The binder covered a surface of the Halobacterial output domain-containing protein from Haloprofundus where leucines and alanines on helices lie beside β-strands and neighbouring loops. Much of this patch is nonpolar, with acidic residues, arginines and histidines nearby.

Target sequence: MTPGPNAKTYECRKGERPSDTVVRAVADATTTDELSLPPLLDALDPDALDDLLRPFEANPTRGRVVEFHYAGVHVSAFADGRVVVQPH

Starting minibinder, 64 residues: SKITKEDVIRYGRLLAKLLAKGNIFESAIENFRELAEEYRKQNGMSEEEVEELMEEALEEYFKQ

Backbone model:
Amino acid sequence: MTPGPNAKTYECRKGERPSDTVVRAVADATTTDELSLPPLLDALDPDALDDLLRPFEANPTRGRVVEFHYAGVHVSAFADGRVVVQPH
Amino acid sequence: SKITKEDVIRYGRLLAKLLAKGNIFESAIENFRELAEEYRKQNGMSEEEVEELMEEALEEYFKQ
Repeated sequence: MTPGPNAKTYECRKGERPSDTVVRAVADATTTDELSLPPLLDALDPDALDDLLRPFEANPTRGRVVEFHYAGVHVSAFADGRVVVQPH
Repeated sequence: SKITKEDVIRYGRLLAKLLAKGNIFESAIENFRELAEEYRKQNGMSEEEVEELMEEALEEYFKQ
């Protein structure tokens, strides 16, 4: 899905896992406290997300992305550390 | 730069865990297919041989 004009992009902080970035990004994009969001585990396995987006030595950056719905918004998490949130 | 069998198995196992919730789609599946196809080409494998490898990698999904 092509991001719309209201899409917001967030970048992983040093040492932050993609799953942590996702929760922070969605909280900010929806103006919601992180503690008020449903657990990310309700949408997907956060450890599997983190591990899949971690670079493989042989193919570290081949445009890997995981798209999913979480907390009512569309989320795209990229292997390069970007998280794009498409609010409604 | 050479894709290994371990890379294909590891990727498939992680994809299977993500698929268990049903919210994840096409980009991860397409990435897995691309990885497996690159491995197939690098090793001169038939399509059937690599499909068996991909099924093996995803087997943990079907055990749950």

All structures and outcomes here were computed, so they are plausible predictions that no measurement has confirmed.

At the start, the binder's first helix laid R10, Y11, L14, K17 and L18 against the target, mainly between target L44 and F56. In the following loop, binder K21 and N23 hydrogen-bonded to the target's backbone, and I24 touched target F68. Each trial made two substitutions in the template, the best design so far, so an outcome belongs to the pair.

## Trial 1: D7I and N23K

Binder D7 grazed target F56 and A58, while N23 hydrogen-bonded to the backbone of target A43. With D7I and N23K, the design came out far behind in the prediction. It could not be placed reliably on the target, so contacts offered no explanation.

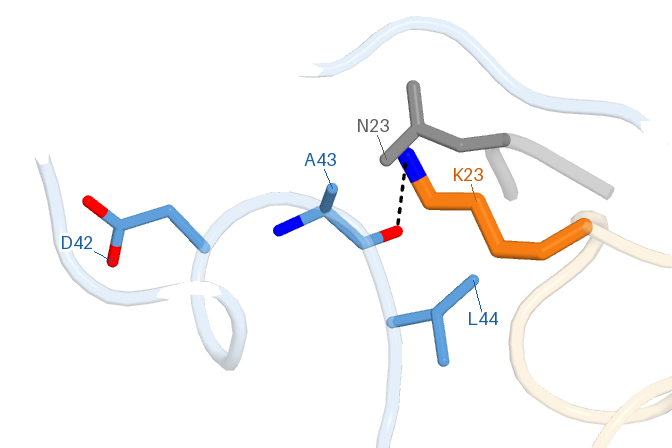
N23K near target D42, A43 and L44, with the old side chain gray, the new one orange and target residues blue. Throughout, dashed lines are the polar contacts of just the one model drawn; the text counts only contacts that most of the models share.

## Trial 2: R10Y and K17H

R10Y and K17H replaced two basic residues that rested on target F56 and A48, respectively. The result was expected to be a weaker binder. Its position was too uncertain to reveal new contacts, and the starting design remained the template.

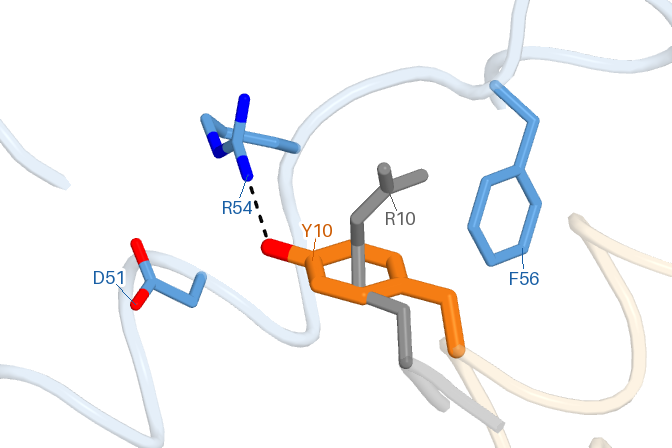
R10Y beside target D51, R54 and F56.

## Trial 3: D7E and A28S

D7E lengthened the acid near target F56 and A58, and A28S added a hydroxyl to a residue that brushed target V65. This pair came out ahead in the prediction and was carried forward. E7 still made little contact, but S28 hydrogen-bonded to the backbone of target E67, and binder S27 also gained a bond to E67. Better anchoring to that strand may have helped.

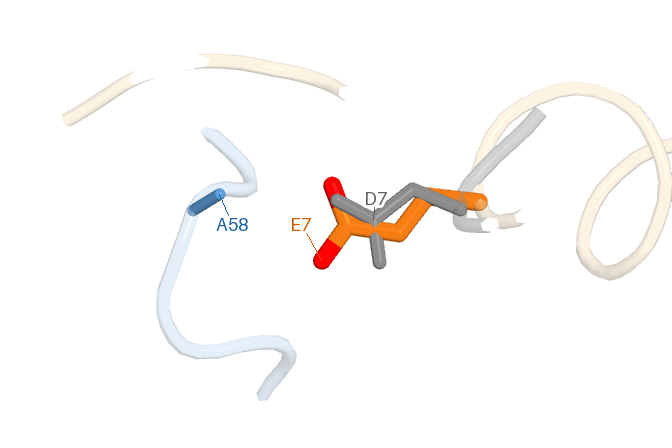
D7E near target A58.

## Trial 4: F25D and N31I

Binder F25 lay against target E67, H69 and H74, while N31 touched target R64 and bonded to the V65 backbone. F25D with N31I fell behind in the prediction. D25 kept a backbone pairing with E67 and bonded to H74, but brought its negative charge near that of E67. I31 touched R64 and V65 without the hydrogen bond. Either the repulsion or the missing bond could have been costly.

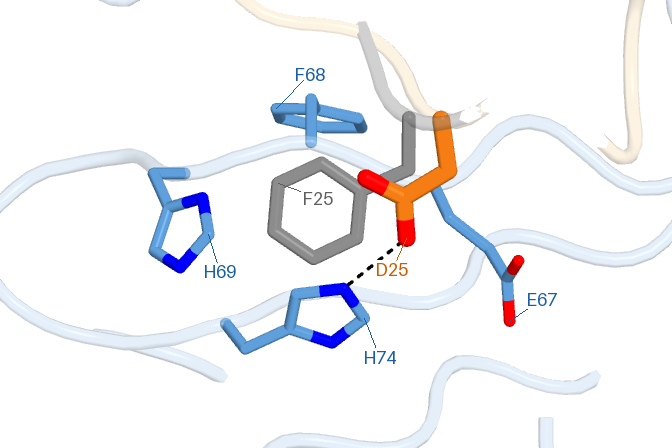
F25D among target E67, F68, H69 and H74.

## Trial 5: L15V and S27N

L15V shortened a residue just reaching target L52, and S27N changed a hydrogen-bond partner of target E67. A much weaker binder was predicted. N27 kept the bond, but V15 made no lasting contact, and binder L18 lost target L49 and L52. Valine, which is β-branched and suits helices less than leucine does, may have disturbed the helix's packing.

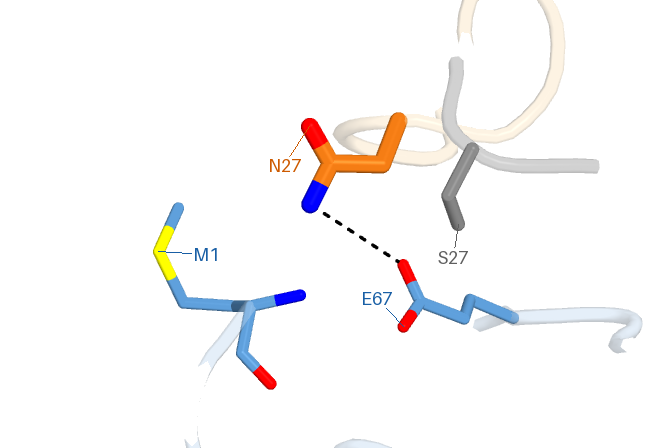
S27N with target M1 and E67.

## Trial 6: K21I and F25N

Binder K21 bonded to the backbone of target L41 and touched A43, while F25 covered target E67, H69 and H74. K21I and F25N together came out behind in the prediction. I21 retained only the A43 contact, N25 scarcely reached the strands, and the binder shifted. The loop had probably lost two anchors.

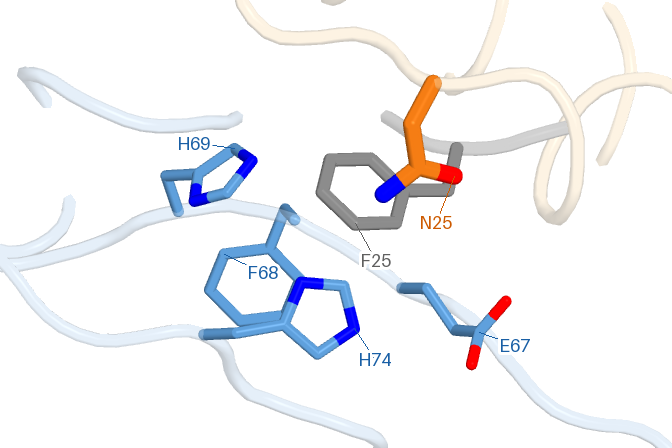
F25N beside target E67, F68, H69 and H74.

## Trial 7: I24V and L35F

I24V trimmed a residue resting on target F68, and L35F enlarged one that only skimmed target N59. The design was expected to be a stronger binder and became the template. V24 touched both V66 and F68 on the target, F35 lay against target F56 and R64, and binder N31 gained packing with target V65. Aromatic rings pack well against other rings and arginine, which may explain part of the gain.

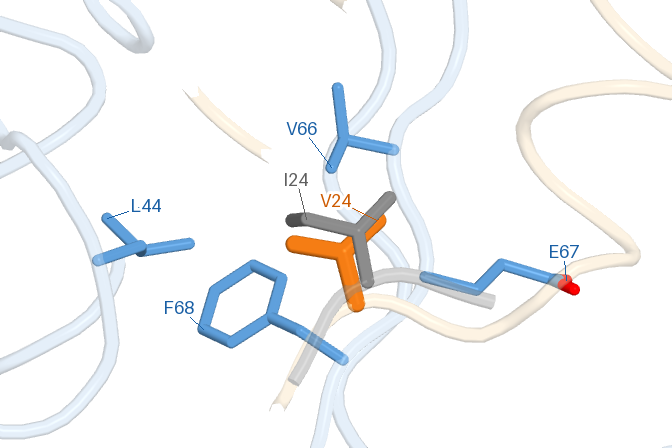
I24V among target L44, V66, E67 and F68.

## Trial 8: K2G and K21D

Binder K2 bonded through its backbone to target N59, and K21 to the backbone of target L41. K2G with K21D left the design behind in the prediction. G2 preserved its bond, but D21 merely touched target L44, and binder F35 lost target F56. Aspartate cannot donate a hydrogen bond to a backbone carbonyl as lysine can, a likely drawback.

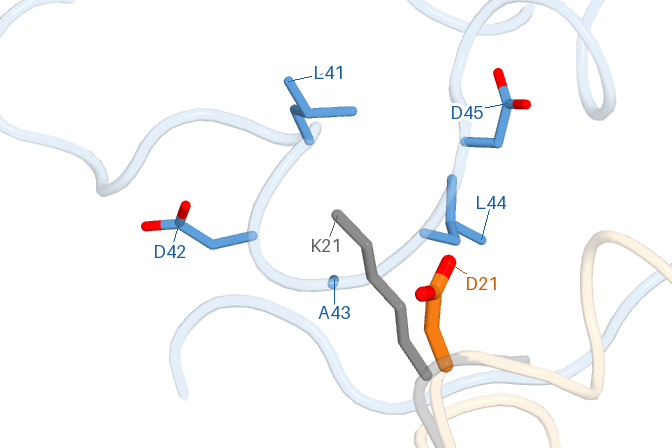
K21D beside target residues L41 through D45.

## Trial 9: R10E and F25D

R10E and F25D put acids in place of the arginine on target F56 and the ring spanning target E67, F68, H69 and H74. Predicted binding was weaker. E10 formed a salt bridge with target R64, and D25 bonded to both histidines, while binder F35 lost F56. The new polar contacts apparently did not repay the lost packing.

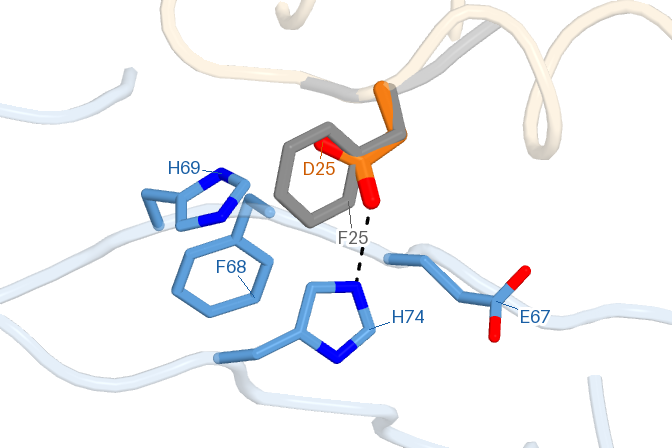
F25D facing target E67, F68, H69 and H74.

## Trial 10: K21Y and F35Q

Binder K21 held target L41 and A43, and F35 leaned on target F56 and R64. With K21Y and F35Q, the design trailed far behind in the prediction. Y21 spread over target L41, A43, L44 and D45 without the hydrogen bond, and Q35 reached only target G63. Broader contact by the tyrosine seemingly could not offset these losses.

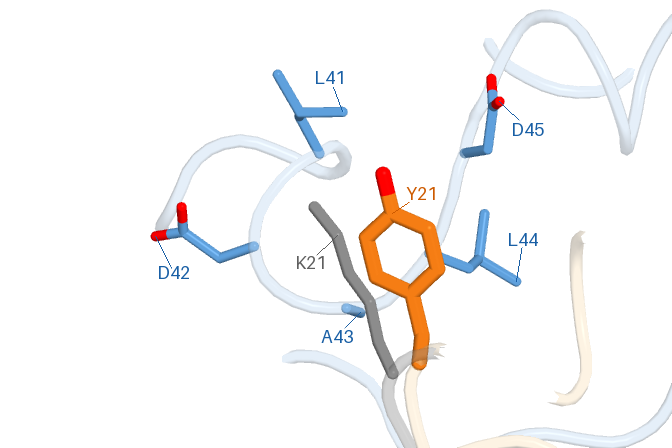
K21Y alongside target residues L41 through D45.

## Trial 11: S1L and F25H

S1L replaced a serine bonded to the backbone of target A58, and F25H made the ring on the target's strands more polar. The pair was expected to give a weaker binder. L1 touched target N59 but lacked the bond, while H25 kept target E67 and H74 and lost F68 and H69. Either loss might account for the result.

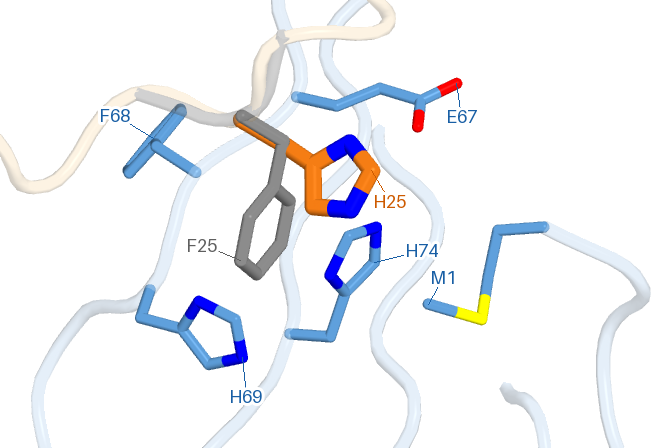
F25H near target E67, F68, H69 and H74.

## Trial 12: S1W and E7F

In this template, binder S1 and E7 both bonded to the backbone of target A58, and E7 also engaged target F56 and N59. S1W with E7F came out far behind in the prediction. The binder moved, placing W1 on target P55 and F7 on target L52, and binder L14 left target A48 and D51. Swapping polar anchors for bulky rings probably displaced the helix.

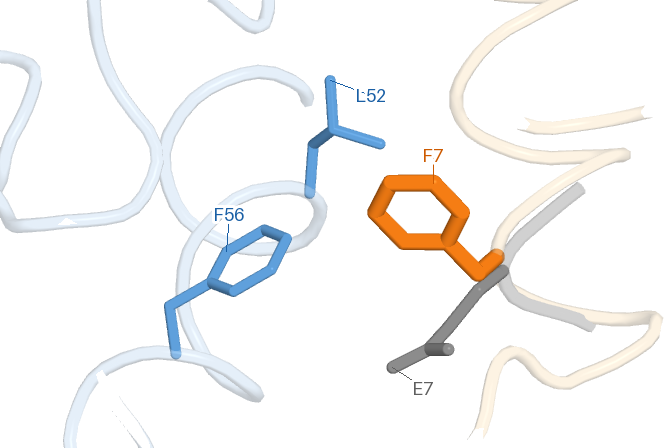
E7F with target L52 and F56, the old binder overlaid on the new pose.

## Trial 13: F35E and E38Q

F35E changed the ring on target F56 and R64, and E38Q neutralized the salt-bridge partner of target R62. The design came out about level in the prediction, and the template was kept. E35 touched R62 and formed a salt bridge with R64, while Q38 had no stable partner. The new charge pair may have compensated for what was removed.

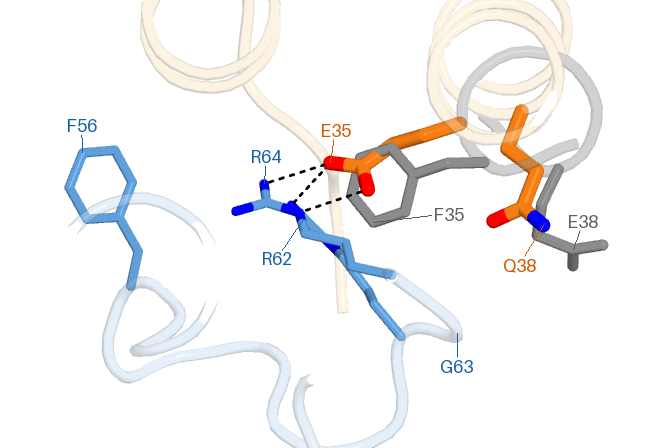
F35E and E38Q near target F56, R62, G63 and R64.

## Trial 14: L14P and S27T

Binder L14 sat on target A48, D51 and L52, and S27 bonded to target E67. L14P with S27T was expected to bind more weakly. Both new residues kept those partners, although binder V24 lost target F68. Proline lacks the backbone hydrogen that helices rely on, so strain is a plausible cause.

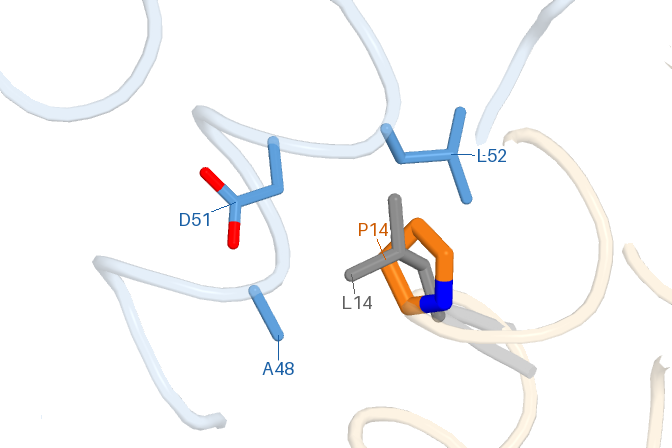
L14P against target A48, D51 and L52.

## Trial 15: I3L and L14V

I3L altered a residue that hardly met target N59, and L14V shortened the leucine on target A48, D51 and L52. The prediction put this design far behind. L3 stayed marginal and V14 kept the same partners, but binder K17 lost A48. The contacts explain little here, though valine may have fitted the helix less well.

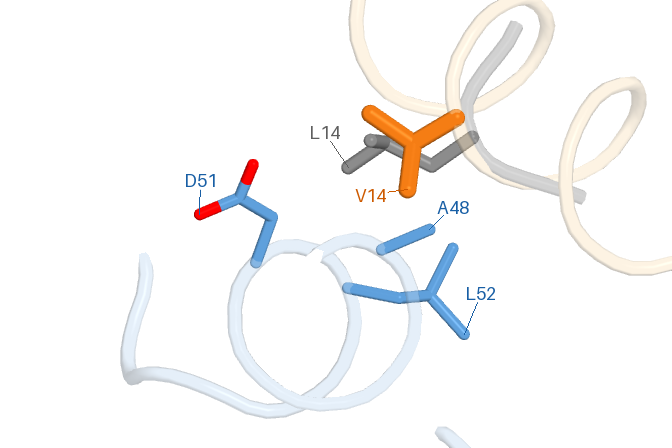
L14V beside target A48, D51 and L52.

## Trial 16: L18A and N31F

Binder L18 nestled among target L44, A48, L49 and V66, and N31 touched target V65. L18A with N31F was expected to be a much weaker binder. F31 spread along target R64 through E67, but A18 made no persistent contact. Vacating the leucine's hydrophobic site probably outweighed the added packing.

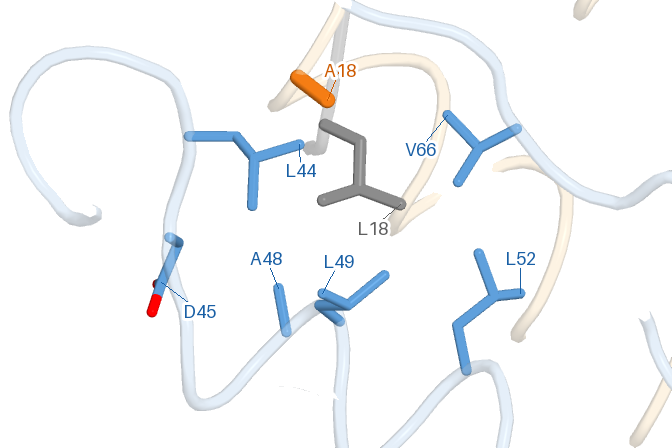
L18A among target L44, A48, L49, L52 and V66.

## Trial 17: F25L and S28A

F25L replaced the ring on target E67, F68, H69 and H74, and S28A removed the hydroxyl bonded to the E67 backbone. Predicted binding was essentially unchanged, so the template stayed. L25 kept all of the ring's partners, while A28 lost contact. This suggests that position 25 needed nonpolar bulk more than aromaticity, and that the S28 bond was dispensable in this pairing.

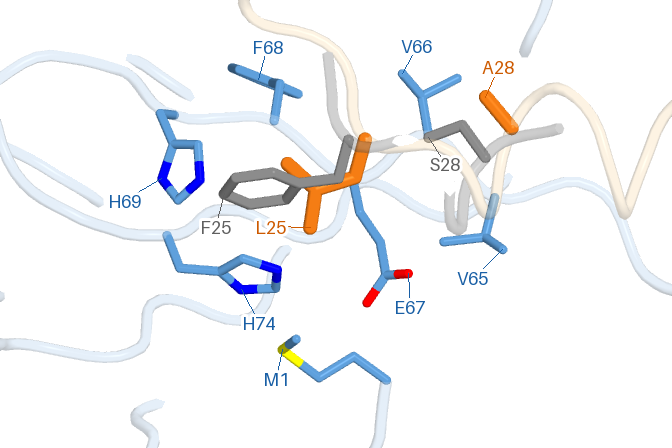
F25L and S28A beside target V65 through H69 and H74.

## Trial 18: E7T and Y11F

Binder E7 engaged target F56, A58 and N59, while Y11 lay on target L52, F56 and R64. E7T with Y11F came out behind in the prediction. The binder shifted, leaving T7 just brushing target L52 and P55, and F11 on target L52 and V65. Losing the glutamate's hydrogen bonds may have freed the helix, although the missing tyrosine hydroxyl could also have mattered.

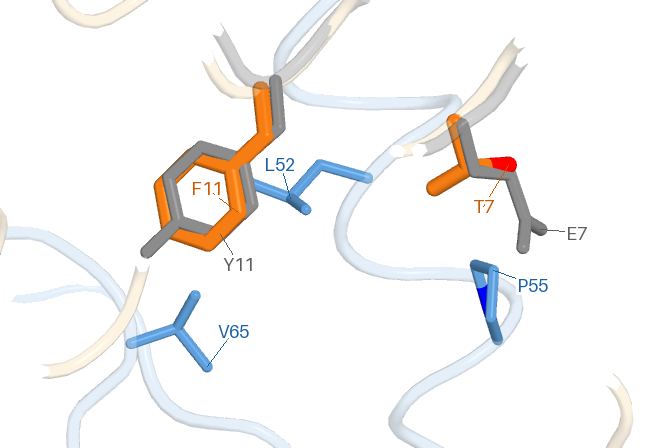
Y11F and E7T with target L52, P55 and V65, the old binder overlaid on the new pose.

## The resulting design

The best design came from trial 7 and carried D7E, I24V, A28S and L35F. It finished far ahead of the start in the prediction, with a confidently modelled interface.

Final sequence: SKITKEEVIRYGRLLAKLLAKGNVFESSIENFREFAEEYRKQNGMSEEEVEELMEEALEEYFKQ

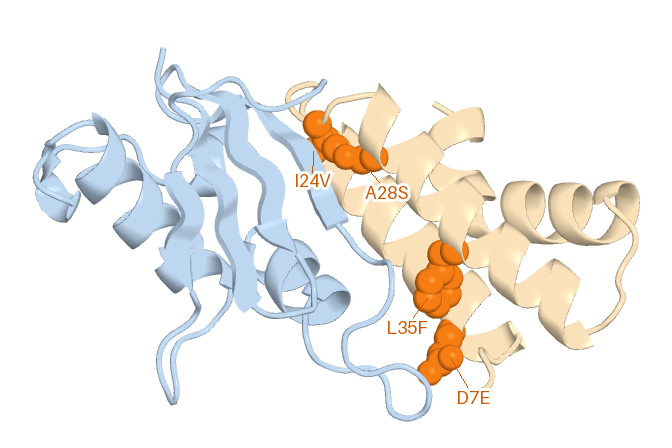
The final complex, with the target pale blue, the binder pale orange and side chains that differ from the start as orange spheres.

The predictions favor a nonpolar centre: binder L14 and L18 over the target patch around A48, L49 and L52, Y11 against target F56, and V24 against target V66 and F68. At binder position 25, they favor phenylalanine or leucine, with its backbone paired to target E67. Position 35 can meet target R64 with phenylalanine or, at least alongside E38Q, with glutamate.

Around that centre, they favor polar anchors: binder E7 at target A58 and N59, K21 and N23 on the backbone of target L41 and A43, and serine near target E67. As far as paired substitutions can show, the changes to avoid are shortening the first helix's leucines, introducing proline there, making position 25 polar, and trading hydrogen-bonding anchors for bulk.